The target is a DUF603 domain-containing protein from Oscillospiraceae.

Target sequence: MKKHAELTASQIRYLIAIKRLYERQGSVRGADIARELKVSKASVHRMMDFFEQVQYVKRDCGKHIVLTDDGMGKALEYEKYSMELNKRLFHSELCDNIEETAICYFLANLSEEKLACLFPKEAGI

Starting minibinder: PPEEDEESAKPQRKGLRPMVELAERRISRLETSGPSDHGFKSEEEQQERIEELRILLRYAREKLREL

Modelled complex:
Amino acid sequence: MKKHAELTASQIRYLIAIKRLYERQGSVRGADIARELKVSKASVHRMMDFFEQVQYVKRDCGKHIVLTDDGMGKALEYEKYSMELNKRLFHSELCDNIEETAICYFLANLSEEKLACLFPKEAGI
Amino acid sequence: PPEEDEESAKPQRKGLRPMVELAERRISRLETSGPSDHGFKSEEEQQERIEELRILLRYAREKLREL
Repeated sequence: MKKHAELTASQIRYLIAIKRLYERQGSVRGADIARELKVSKASVHRMMDFFEQVQYVKRDCGKHIVLTDDGMGKALEYEKYSMELNKRLFHSELCDNIEETAICYFLANLSEEKLACLFPKEAGI
Repeated sequence: PPEEDEESAKPQRKGLRPMVELAERRISRLETSGPSDHGFKSEEEQQERIEELRILLRYAREKLREL
């Protein structure tokens, strides 16, 4: 379980979205995620069940979704990679959500070794 | 299962092709202009960005060939 399972592009998108929603509004519910990512509530429920199983999220008694330390770490890690790729590709502007999806597909296909090659500052954390 | 488009080749190609095209276009622009045209402080900084884009491009192309 602690071995780094490969994250799918969707899983990366979800983690970053949960982190951003929390920063914007202080609490996150499944409906917020569904609206943000334009996916069904059923899809969100299945993804949150998976993230709970791998201990990336917890649910509190109000059904709010909270990133664990491990989940937050992964969200920050992939958000940093996404930001760096956008900077390299576009220099000065953030991409629309279509380029973010492409970035997530790209990141999901990289081994940890290739990620370290592209983003050598990982060791500074 | 929380599958998405990752395990299908079609959506992965749709995600990777734009990245290849963007990287190719960005490298071309950087190679044909000086560092001040793109806000770089030096030729070394600009060349570092080109090298980073070449690595990205190689990995994206490798994955596309597999798909």

All structures and binding effects described here are computed predictions, not laboratory measurements.

What does L56P do in the binder's third helix? The mutant ranks lower than the starting sequence, which remains the parent. Proline tends to disrupt helices, but neither design settles into a reliable pose, so contacts cannot explain the difference.

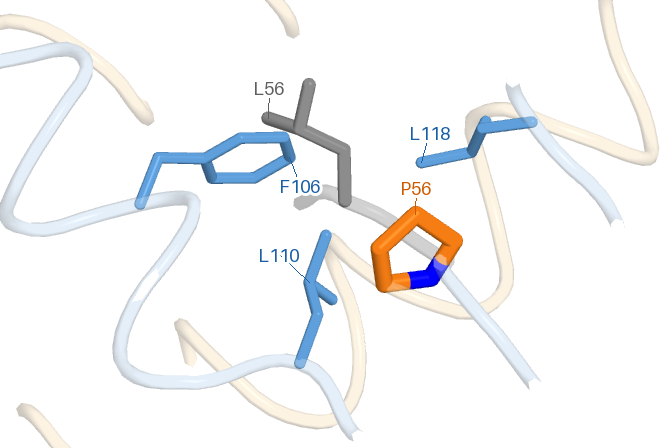
L56P near target F106, L110 and L118, with the old binder overlaid on the new pose, the old side chain gray, the new one orange and target residues blue. Only one of the repeated predictions is pictured each time, with dashes for its possible hydrogen bonds; the text follows the consensus of the predictions, so the two can differ.

How about Y59F, in the same helix? It ranks higher and becomes the parent sequence. A credible pose now appears, with F59 against target F106, K114, C117 and L118. Removing tyrosine's hydroxyl probably lets the ring sit more comfortably in this largely nonpolar patch.

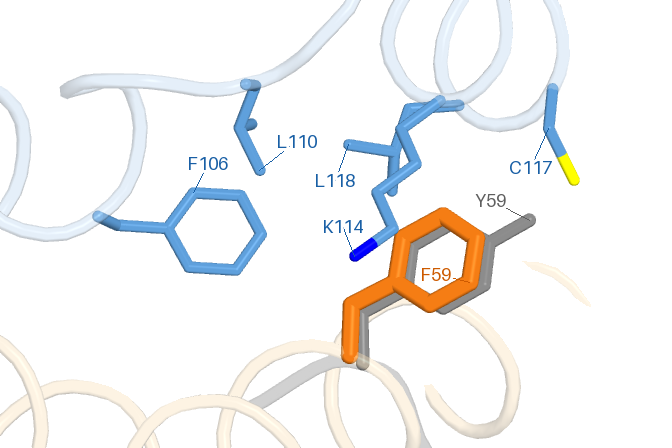
Y59F with target F106, L110, K114, C117 and L118.

What happens next door with A60R? This mutant ranks far lower. The alanine rests against target F106, and with arginine the pose becomes uncertain. A long, charged side chain likely cannot fit that close, hydrophobic contact.

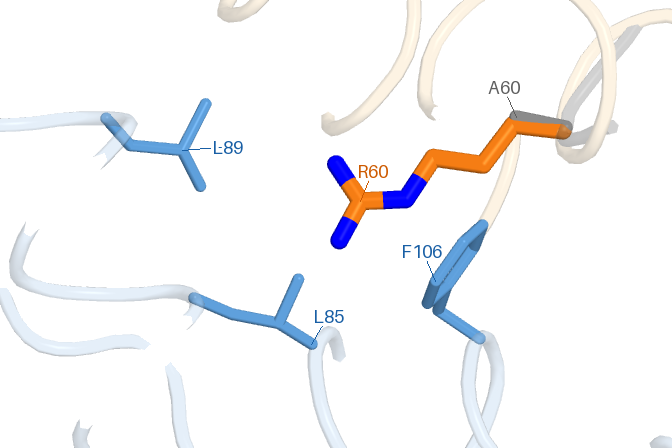
A60R overlaid on the parent's pose, with target L85, L89 and F106.

And E52I, earlier in the third helix? The ranking drops steeply. Although E52 lies near the like-charged target E84, it leans on target R88 and forms a salt bridge with it. Isoleucine yields no dependable pose, suggesting that the bridge outweighs the repulsion.

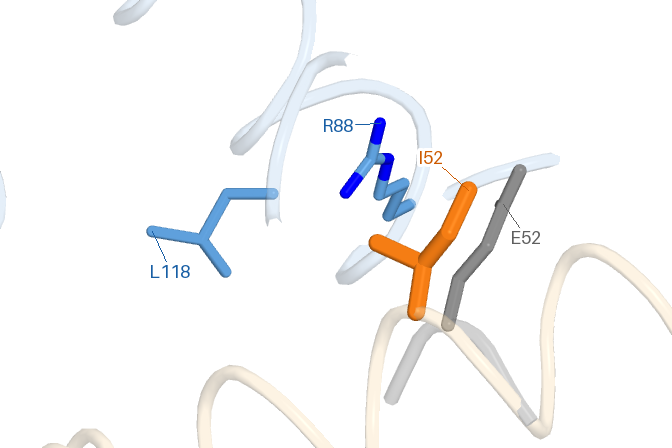
E52I overlaid on the parent's pose, with target R88 and L118.

What comes of H38E, in the loop between the second and third helices? It ranks higher and is carried forward. H38 makes backbone hydrogen bonds to target H91 and S92, whereas E38 only grazes H91. Meanwhile, binder R26 gains a contact with H91 and binder F40 loses one. The loop may be resettling, but these contacts do not clearly explain the gain.

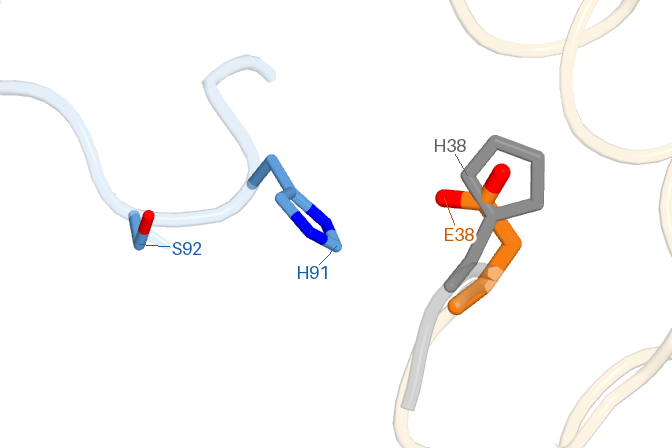
H38E with target H91 and S92.

How does L56M fare in the third helix? The mutant ranks higher, giving a new parent sequence. Leucine touches target L85, L89 and F106; methionine keeps these and also reaches R88 and L118. Its longer, flexible chain seems to fill this hydrophobic surface better. Binder K63 also gains a hydrogen bond to the backbone of target Y105.

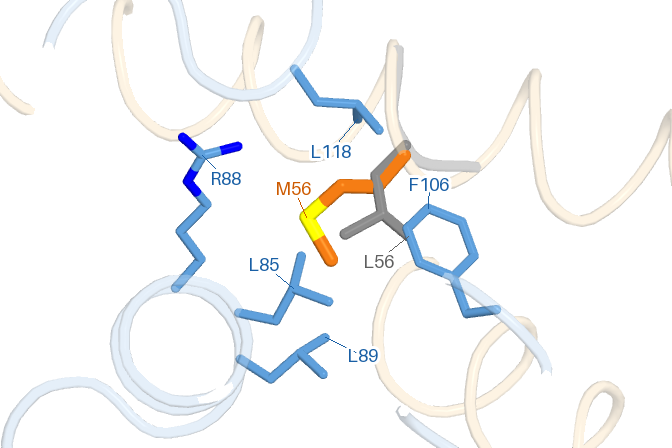
L56M with target L85, R88, L89, F106 and L118.

What about R26Y, in the second helix? It ranks much lower. R26 lies against target H91, hydrogen bonds to its backbone and forms a salt bridge with target E93. Tyrosine has neither the charge nor the flexibility of arginine, which may be why no convincing pose survives.

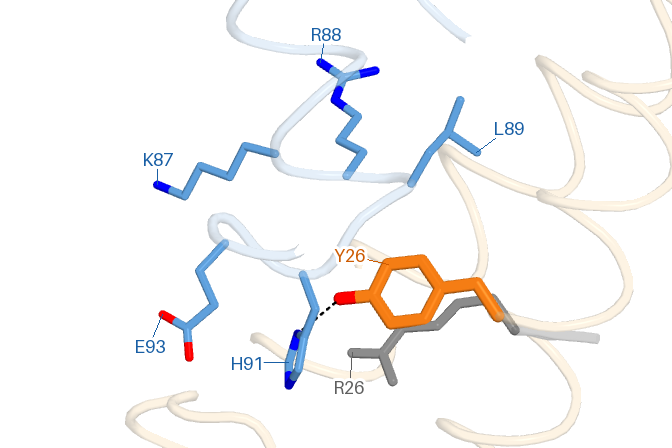
R26Y with target K87, R88, L89, H91 and E93.

Back in the third helix, what is the effect of A60G? The mutant ranks far below the parent sequence, and its placement is unreliable. Glycine removes the methyl group that meets target F106 and tends to loosen helices. Taken with A60R, this suggests the position needs a small side chain that still makes contact.

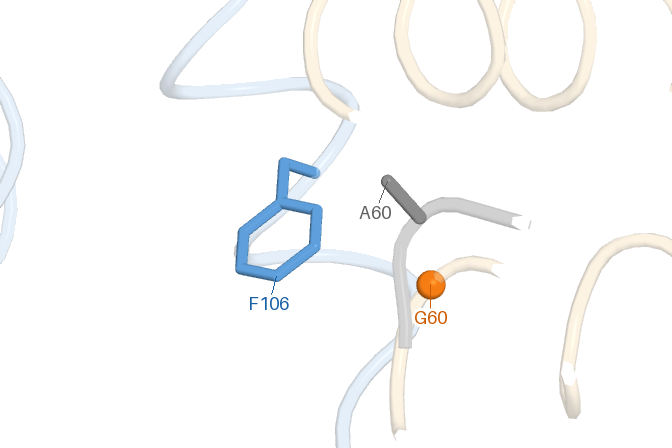
A60G with target F106.

Where does M19R, in the second helix, land? It ranks far lower. M19 nestles against target L89 and F106, while the arginine mutant has no trustworthy pose. Burying a charge between those hydrophobic residues is probably too costly.

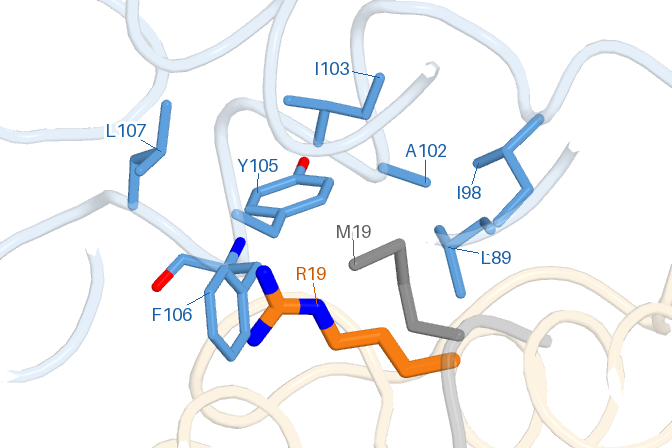
M19R overlaid on the parent's pose, with nearby target residues including L89, I103 and F106.

What does Q12L change, near the start of that helix? This mutant ranks lower. Like glutamine, leucine contacts target Y105, and it adds T101, but binder M56 loses touch with target L118. A small shift of the binder may cost more than the new contact provides.

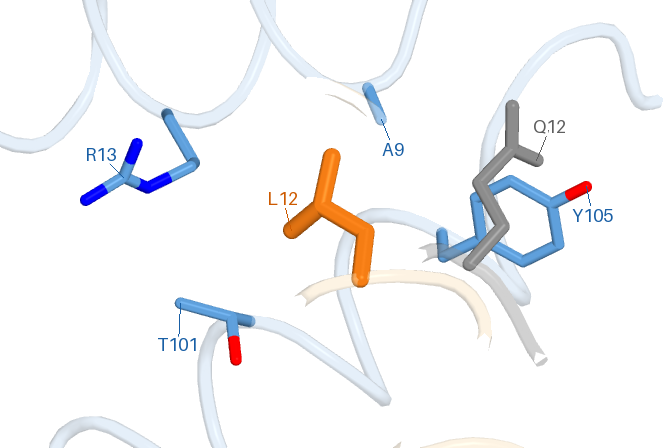
Q12L with target A9, R13, T101 and Y105, the old binder overlaid on the new pose.

And R49T, in the third helix? It also ranks lower. R49 lies along target R88 and hydrogen bonds to target H91, while the shorter threonine just brushes R88. Binder M56 loses its contacts with target R88 and L118 too, so arginine's reach may help seat the whole helix.

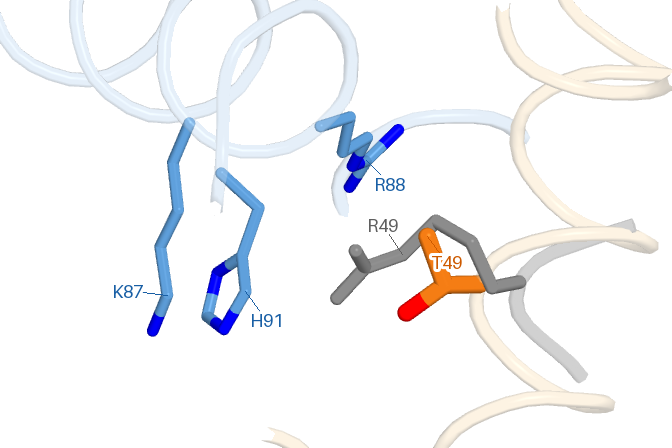
R49T with target K87, R88 and H91.

How does M56V compare, in the same helix? Valine ranks lower than methionine. It keeps target F106 and L118 but gives up L85, R88 and L89. Binder F59 and K63 pick up contacts with target L110 and N109, respectively, though K63 loses its hydrogen bonds to the target backbone. Across the residues tried at 56, a long, helix-friendly hydrophobic side chain appears to fit best.

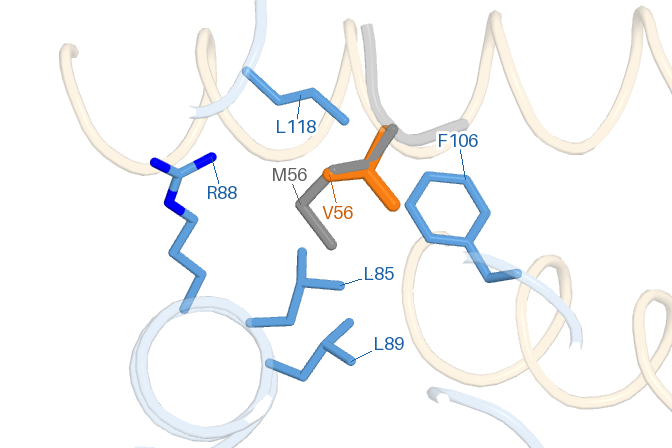
M56V with target L85, R88, L89, F106 and L118.

What follows from L22W, in the second helix? The mutant ranks much lower. Leucine sits against target F90, and tryptophan leaves the pose in doubt. Both are hydrophobic, so the bulky ring system is the likely problem.

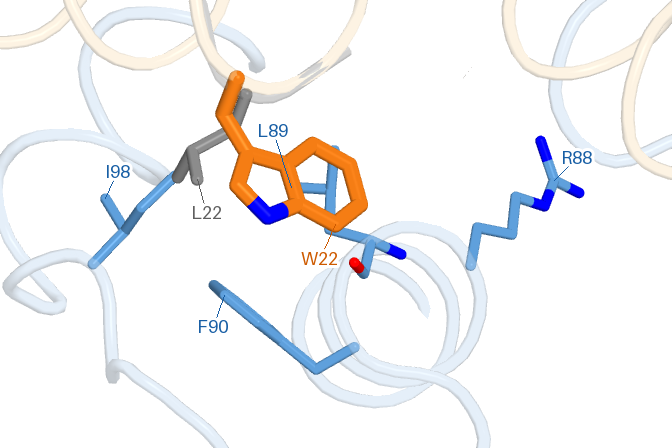
L22W overlaid on the parent's pose, with target R88, L89, F90 and I98.

What about R29T, farther along that helix? It ranks about the same, and the parent sequence stays. R29 only skims target E93 and threonine makes no lasting contact, so the position seems peripheral. Elsewhere, binder E6 and Q12 gain hydrogen bonds to target T8 and N109, respectively, while binder K63 loses its bonds to the target backbone.

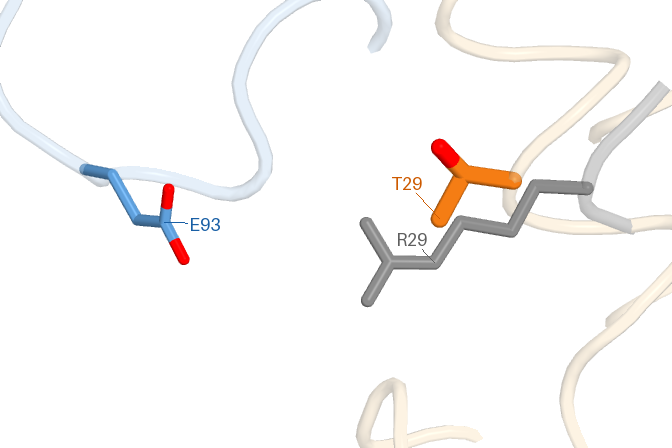
R29T with target E93.

How does A23Y turn out, also in the second helix? It ranks far lower. Alanine makes only light contact with target L89, yet the tyrosine mutant cannot be placed with confidence. There is probably little room here for a ring.

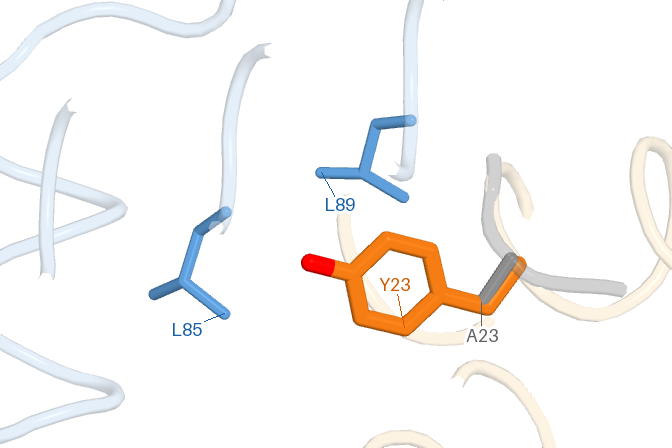
A23Y overlaid on the parent's pose, with target L85 and L89.

What happens with P11G, at the beginning of the second helix? The mutant ranks higher and becomes the parent sequence. Both residues scarcely meet target Y105, so the effect is probably indirect. Binder E6 gains hydrogen bonds to target T8 and the A9 backbone, and binder Q12 to target N109, while binder K63 loses its bonds to the target backbone. Glycine may let the binder's N-terminal segment settle, but R29T makes a similar trade without benefit, so the explanation is uncertain.

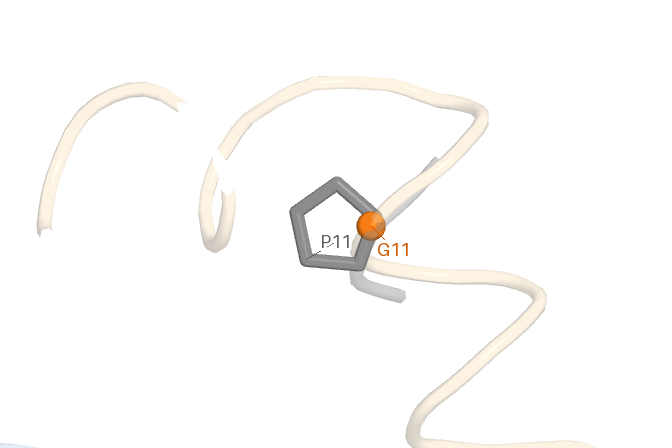
P11G with the old binder overlaid on the new pose and no target residue close enough to draw.

What does E3G do in the first helix? The ranking is essentially unchanged, and the mutation is not kept. E3 forms a salt bridge with target R46, whereas glycine has no persistent contact. That bridge at the end of the chain apparently contributes little.

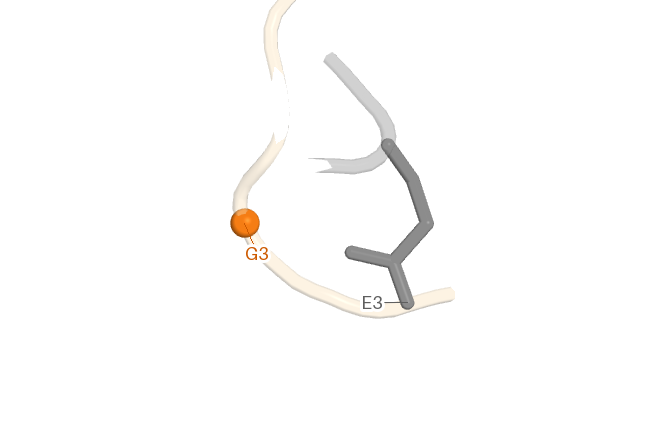
E3G with the old binder overlaid on the new pose and no target residue close enough to draw.

The best design combines P11G, H38E, L56M and Y59F. It ranks far higher than the starting sequence, and its interface is predicted with confidence.

Final sequence: PPEEDEESAKGQRKGLRPMVELAERRISRLETSGPSDEGFKSEEEQQERIEELRIMLRFAREKLREL

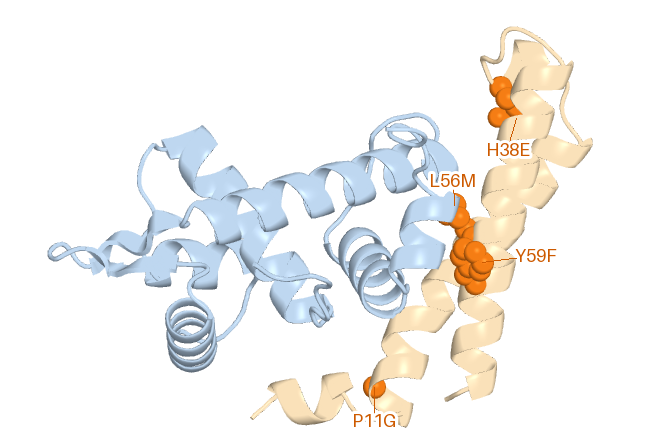
The final complex, with the target pale blue, the binder pale orange and side chains that differ from the start as orange spheres.

For this target, the predictions favor a closely fitted hydrophobic face built from the binder's second and third helices. It covers target L85, L89, F90, F106 and L118. On the binder, that means phenylalanine at 59, flexible methionines at 19 and 56, and leucine at 22, supported by L16, L53 and I55. Binder positions 23 and 60 do best with alanine among the residues tried.

Around that face, the predictions favor polar side chains with enough reach: binder E52 to pair with target R88, arginines at 26 and 49, and glutamine at 12 beside target Y105 and N109. Glutamate at binder 38 and glycine at 11 help for less obvious reasons, while positions 3 and 29 tolerate the changes tried. The mutations to avoid put charge into the hydrophobic face, crowd 22 or 23 with large rings, strip the methyl from 60, place proline or valine at 56, or remove the charged side chains at 26, 49 and 52.